Designing a minibinder against a putative pterin-4-alpha-carbinolamine dehydratase

This site asks a helical binder to fit a mixed surface, where a helix and neighboring strands present nonpolar side chains beside polar backbone groups and acidic residues. Covering nonpolar groups releases water, but any polar group buried along with them needs a new partner. The target is a putative pterin-4-alpha-carbinolamine dehydratase from Comamonadaceae. All structures and binding effects here come from computation, not measurement.

Target sequence: MNPIHQNRHALSATEIVTQLSKLNGEQAMGWLLIDGALEKSFNFKNFHETIGFVNAVAYICNTENHHPDLAVSYSKCTLRFCTHDFKSLSISDFFCASKVDALLS

Starting binder, 91 residues: DKFDEYLEFIEKALEFFEKMMAKLKKSGGDGGSSDEAEKKIKFLSSLLYLLERMYEEFEDFAESDDDDDDDDVEEFASAVFAMLRMIRALQ

The two are predicted to dock like this:
Amino acid sequence: MNPIHQNRHALSATEIVTQLSKLNGEQAMGWLLIDGALEKSFNFKNFHETIGFVNAVAYICNTENHHPDLAVSYSKCTLRFCTHDFKSLSISDFFCASKVDALLS
Amino acid sequence: DKFDEYLEFIEKALEFFEKMMAKLKKSGGDGGSSDEAEKKIKFLSSLLYLLERMYEEFEDFAESDDDDDDDDVEEFASAVFAMLRMIRALQ
């Protein structure tokens, strides 16, 4: 199985909009583009749920060898994906974001 | 002409962007949720940047004679519609 190593190039503007639309679907406030990164905040009932989510995200990101920046508080986790080599977005950012969304479906 | 139709569509999108930006900046100055409004403003700014880049991509494509068949034009049109949908969702 060939991995997606060829997908680490910076996406064009048209590609970014297409991928963002597919990722968010009908969500009004799904993933946002903020300062060049794909960002979403997730809210939880308590710290146990918040840390559980963080651990699940860590598992996904280690499996994909692509890691977000995380900001974690008692009941909130904010994820930011970008491809640091380009300071821009690649298909890996959108793929990881979609797998994170799948954790909560 | 399809080029003229897409230019008109982009101009309408830009007018809508500017109205939404003005509305959010006005609300963000006097709200309990200034962080939420700031994120929406940054997102709209990112979409405007992408729209300008998409327009440049479309102009480069339109100067090529190889693509009389409209596959790339349809991809561009779909992306512009998707962007407008995302902007309207922020209302």

The binder's second and third helices face target A13, T14, I16, V17 and L20 on a helix and L32, L33 and I34 on a strand, with target D35 and E39 nearby. Changes always refer to the binder. Each variant is compared with the parent sequence, meaning the best design so far.

1. S46V/M54A is predicted to bind much worse. Both positions lie on the second helix. Binder S46 hydrogen bonds to the backbone of target L33, whereas valine has no hydroxyl and only grazes that residue. Alanine at 54 keeps target A13 and T14 but falls short of V17. Either loss could contribute, and the parent sequence stays.

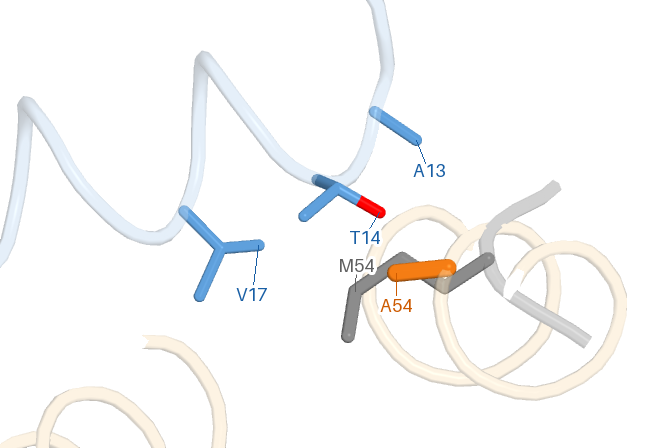
M54A beside target A13, T14 and V17, with the old side chain in gray, the new one in orange and target residues in blue. Only one of the repeated predictions is pictured each time, with dashes for its possible hydrogen bonds; the text counts only contacts that most of the models share.

2. For L50I/A89L, the predicted effect is negative. Binder L50 rests against target A13, I16 and V17, while isoleucine, branching closer to the backbone, retains only A13. Leucine at 89, on the third helix, adds target E26 to the existing A28 contact. That gain apparently cannot offset the poorer cover of the target helix.

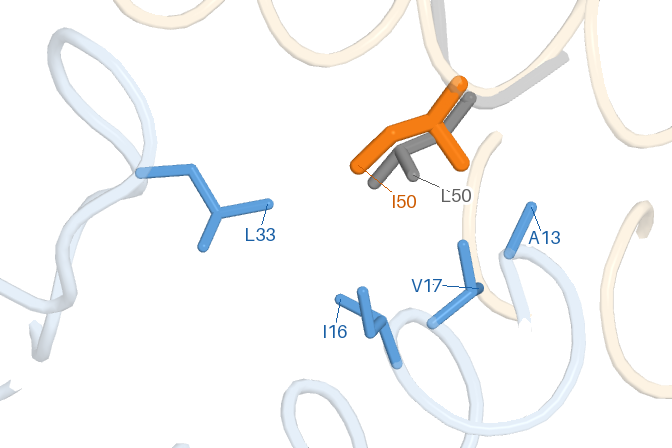
L50I with target A13, I16, V17 and L33.

3. R85K/I87V is computed to be favorable. On the third helix, binder R85 hydrogen bonds to the backbone of target G25, and lysine trades this for a salt bridge with target E26. Neither residue at 87 touches the target steadily, while binder F76 gains contact with target T14. The charge pair is a plausible cause, though it is not tested alone. This variant becomes the parent sequence.

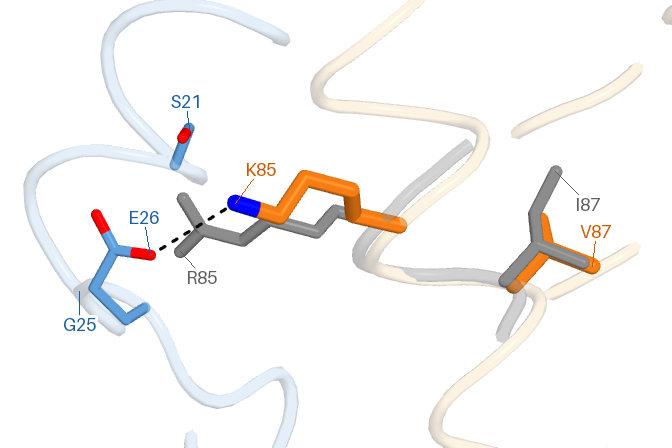
R85K and I87V with target S21, G25 and E26.

4. F43Y/M83V is predicted to bind worse. Binder F43, on the second helix, spans target L20, L32 and L33. Tyrosine keeps the strand contacts but loses L20, perhaps because its hydroxyl suits this nonpolar patch poorly. Valine at 83 still meets target V17 as methionine does, so the clearer loss is at 43.

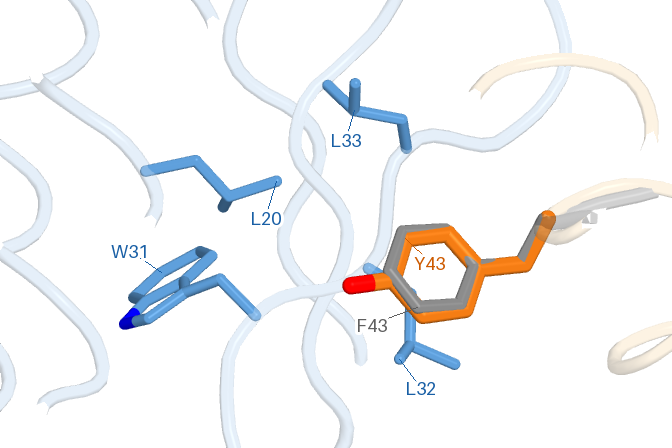
F43Y with target L20, W31, L32 and L33.

5. K42Q/L50M leaves predicted binding about the same. Glutamine at 42 stays against target I34 but gives up the lysine's salt bridge with target D35. Flexible, nonpolar methionine at 50 covers target A13, I16 and V17 just as leucine does. Both changes appear tolerable, unless their effects cancel, and neither is carried forward.

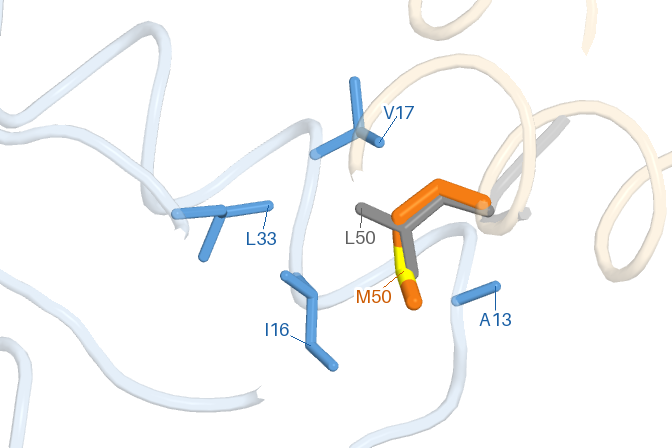
L50M with target A13, I16, V17 and L33.

6. K42Q/S46L is computed to be strongly unfavorable. Glutamine again lacks the bridge to target D35 and now only brushes I34. Leucine at 46 touches target L33 but cannot hydrogen bond to its backbone. Since K42Q is tolerated in variant 5, S46L is the likelier cause: it may crowd the strand and leave a backbone group without a partner.

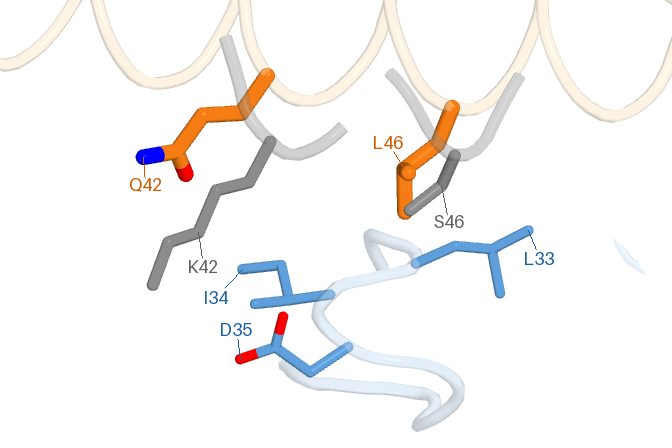
S46L and K42Q with target L33, I34 and D35.

7. The predicted effect of L50A/A79W is sharply negative. No reliable binding arrangement emerges, so the new contacts are unknown. In the parent sequence, binder L50 and A79 both meet target V17, from different helices. Alanine at 50 could leave a cavity, and tryptophan may be too bulky for position 79.

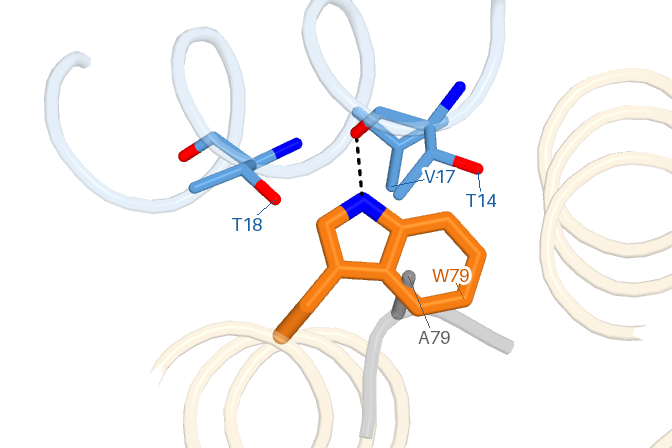
A79W with target T14, V17 and T18.

8. With F43N/A82L, the design is predicted to bind worse. Asparagine at 43 keeps target L32 and hydrogen bonds to the L33 backbone, but loses L20. Leucine at 82 makes a firmer contact with target S21 than alanine does, while binder E57 loses its bond to the target T14 backbone. The new polar contact seems a poor exchange for the aromatic ring.

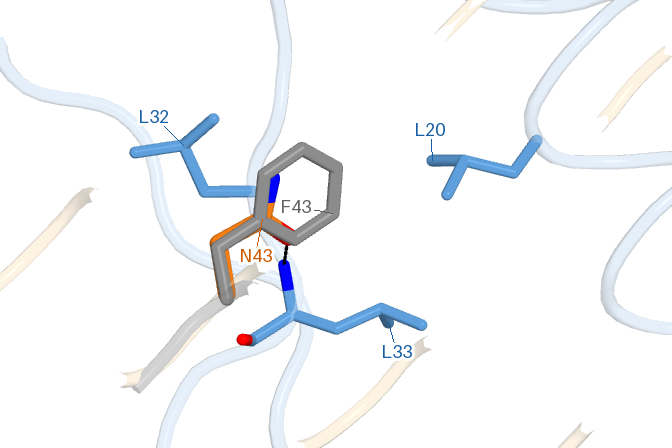
F43N with target L20, L32 and L33.

9. K39R/F43N is computed to be unfavorable. Arginine at binder position 39 preserves the lysine's contact with target I34 and its salt bridge with target E39, and no longer sits close to the like charge of target K76. Asparagine at 43 behaves as in variant 8, again missing target L20. The lost ring is the common suspect.

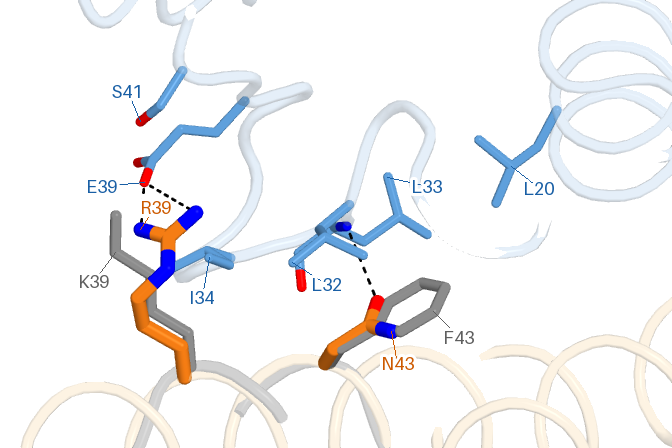
K39R and F43N with target L20, L32, L33, I34, E39 and S41.

10. F43Y/L47K is predicted to bind far worse, and the complex cannot be modelled with confidence. Binder L47 has no steady target contact in the parent sequence, but lies one helical turn from F43. A lysine there might put charge beside the nonpolar patch or disturb the binder's own core, compounding any cost of tyrosine.

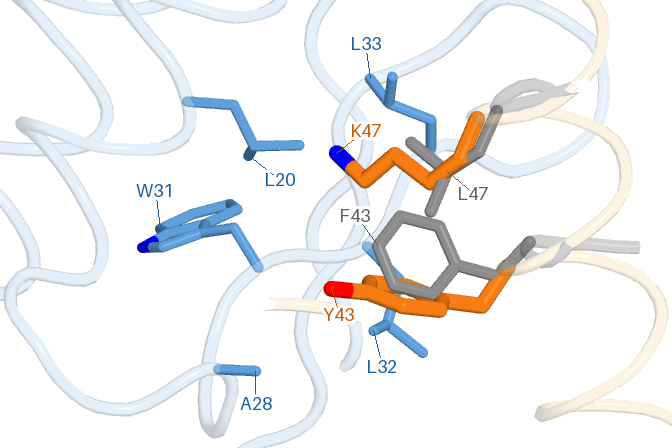
F43Y and L47K, laid onto the earlier design's pose, with target L20, A28, W31, L32 and L33.

11. A82I/K85R is computed to be roughly neutral. Isoleucine at 82 settles against target V17 and S21, which alanine only skims. Arginine at 85 loses the bridge to target E26 and finds no steady partner, and binder M54 slips off target V17. Gains and losses may balance, so the value of the bridge remains uncertain. The parent sequence is kept.

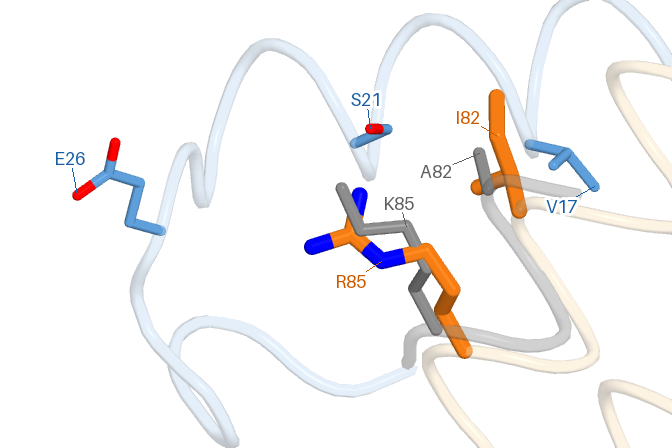
A82I and K85R with target V17, S21 and E26.

12. For K42Y/F43V, the predicted effect is strongly negative. Tyrosine at 42 loses the salt bridge with target D35 and lies only loosely against L33 and I34. Valine at 43 reaches target L32 but neither L20 nor L33, suggesting that nonpolar character without reach is insufficient. A new bond from binder S46 to the target D35 backbone does not rescue the variant.

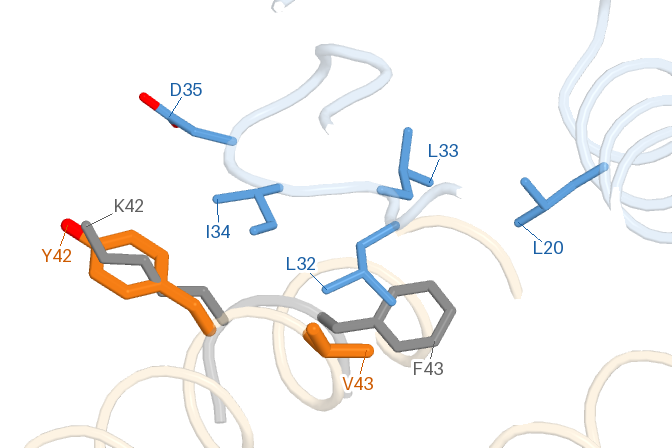
F43V and K42Y with target L20, L32, L33, I34 and D35.

13. K39R/F76L is predicted to bind better. Binder R39 keeps the salt bridge with target E39 and avoids the close approach to target K76, though it loses I34. Leucine at binder position 76 has less contact with target T14 than phenylalanine, and binder M86 gains target S21. Reduced repulsion may help, but the contacts do not establish which change is responsible. Both are carried into the new parent sequence.

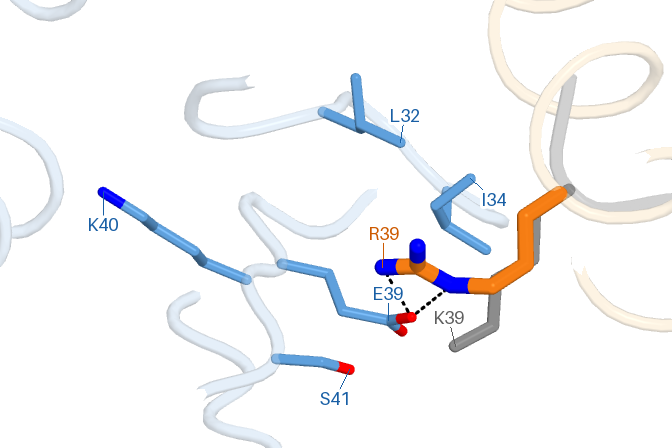
K39R with target L32, I34, E39, K40 and S41.

14. G29K/F43H is computed to be unfavorable. Binder position 29, on the first helix, has no steady target contact before or after. Histidine at 43 holds target L32 and L33 and hydrogen bonds to the L33 backbone, yet loses L20. Its smaller, more polar ring probably covers this patch less well.

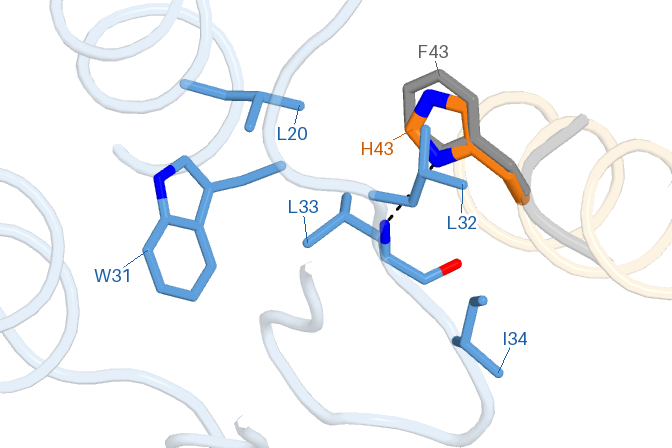
F43H with target L20, W31, L32, L33 and I34.

15. The predicted effect of S33G/F43H is negative. Binder position 33 lies in a loop, and neither serine nor glycine there engages the target. Histidine makes the same contacts as in variant 14, again without target L20. A repeated outcome beside different noncontacting changes points to F43H.

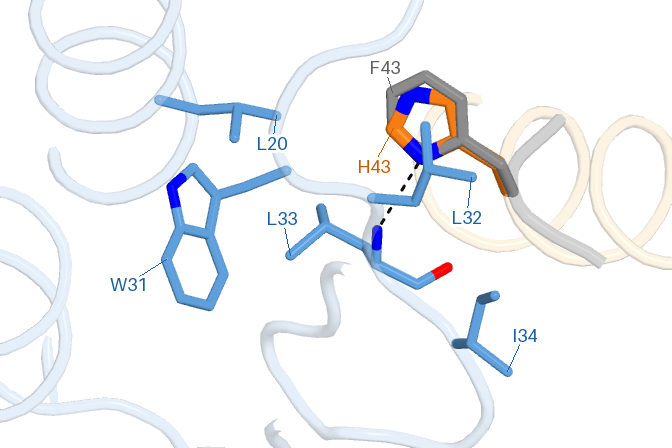
F43H shown against target L20, W31, L32, L33 and I34.

16. F43L/L47V is predicted to bind much worse, with no trustworthy model of the complex. In the parent sequence, binder F43 links the target helix and strand, and L47 lightly touches target L33. Both replacements are nonpolar but smaller. Shrinking these neighbors together may underfill the interface or loosen the binder, though no contacts are available to show it.

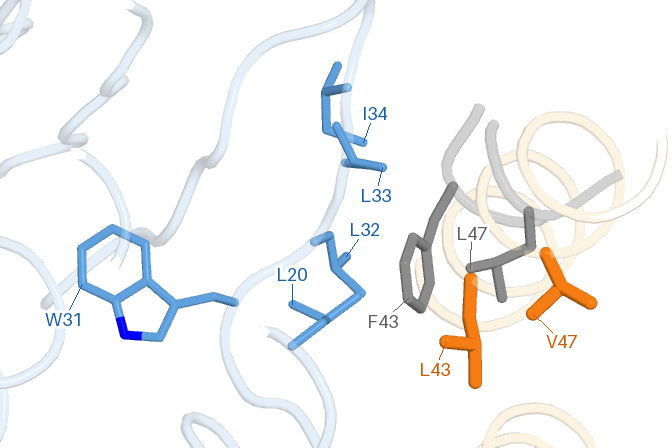
F43L and L47V with target L20, W31, L32, L33 and I34.

17. M54I/A79V makes little predicted difference. Isoleucine at 54 keeps the methionine's contacts with target A13 and T14, and valine at 79 adds T14 to its V17 contact. Binder E57, however, loses hydrogen bonds to target T14 and the A13 backbone. Extra nonpolar contact may be offset by those losses, and the parent sequence stands.

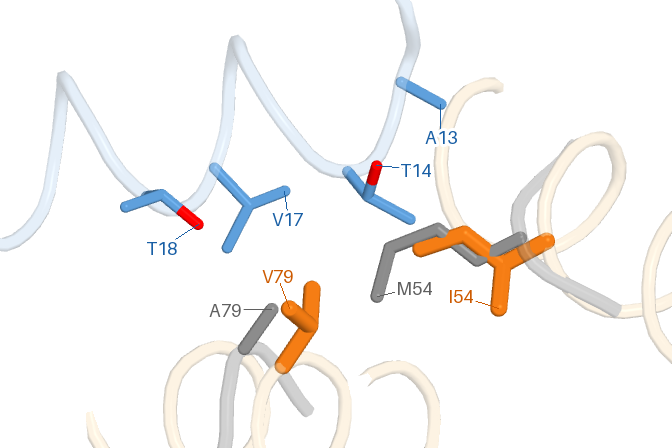
M54I and A79V with target A13, T14, V17 and T18.

18. K42N/L76V is computed to be unfavorable. Asparagine at 42 stays against target I34 but replaces the salt bridge to D35 with a hydrogen bond. Valine at 76, like leucine, only grazes target T14, and binder M86 loses target S21. The weaker polar pairing could matter, but removing this bridge is tolerated in variant 5, so the contacts leave the cause open.

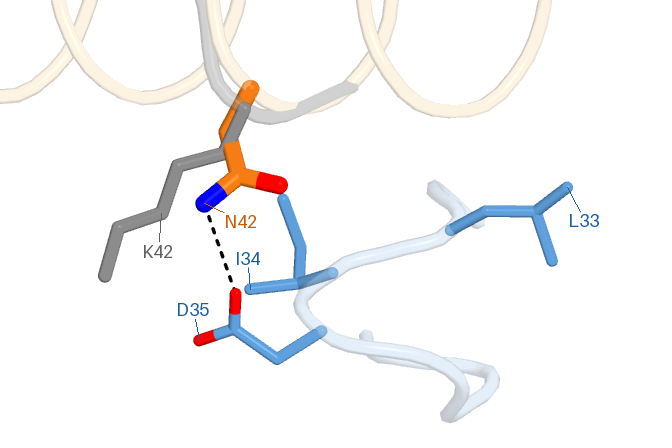
K42N with target L33, I34 and D35.

The best design overall is variant 13, which carries K39R/F76L/R85K/I87V. It is predicted to bind far better than the starting binder, and its interface is modelled with confidence.

Final sequence: DKFDEYLEFIEKALEFFEKMMAKLKKSGGDGGSSDEAERKIKFLSSLLYLLERMYEEFEDFAESDDDDDDDDVEELASAVFAMLKMVRALQ

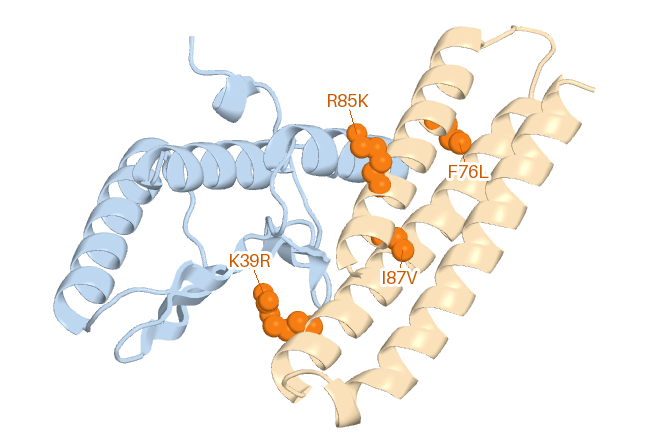
The whole final complex, with the target in pale blue, the binder in pale orange and side chains that differ from the start as orange spheres.

The predictions favor a binder that covers the nonpolar surface between the target's helix and strand while satisfying nearby backbone groups. Phenylalanine at binder position 43 has the most consistent support, spanning target L20, L32 and L33. Every variant replacing it is predicted to bind worse, and all those with a reliable model lose L20. Position 46 appears to need a small hydrogen bonding side chain, such as serine, for the target L33 backbone. Position 50 suits leucine or methionine, which reach target A13, I16 and V17.

Around these, binder M54, A79, M83 and M86 cover the target helix, with apparent room for isoleucine at 54 and valine at 79. Binder E57 hydrogen bonds to target T14 and the A13 backbone. At the edge, the favored design pairs binder R39 with target E39 and binder K42 with target D35, although glutamine at 42 can be tolerated. Lysine at 85 accompanies a predicted gain, but its bridge to target E26 is not among the final model's listed contacts.

The predictions argue against polar or smaller residues at 43, nonpolar replacements at 46, and short or β-branched residues at 50. Tryptophan at 79 and changes at 47 also deserve caution, although they appear only alongside other suspect changes.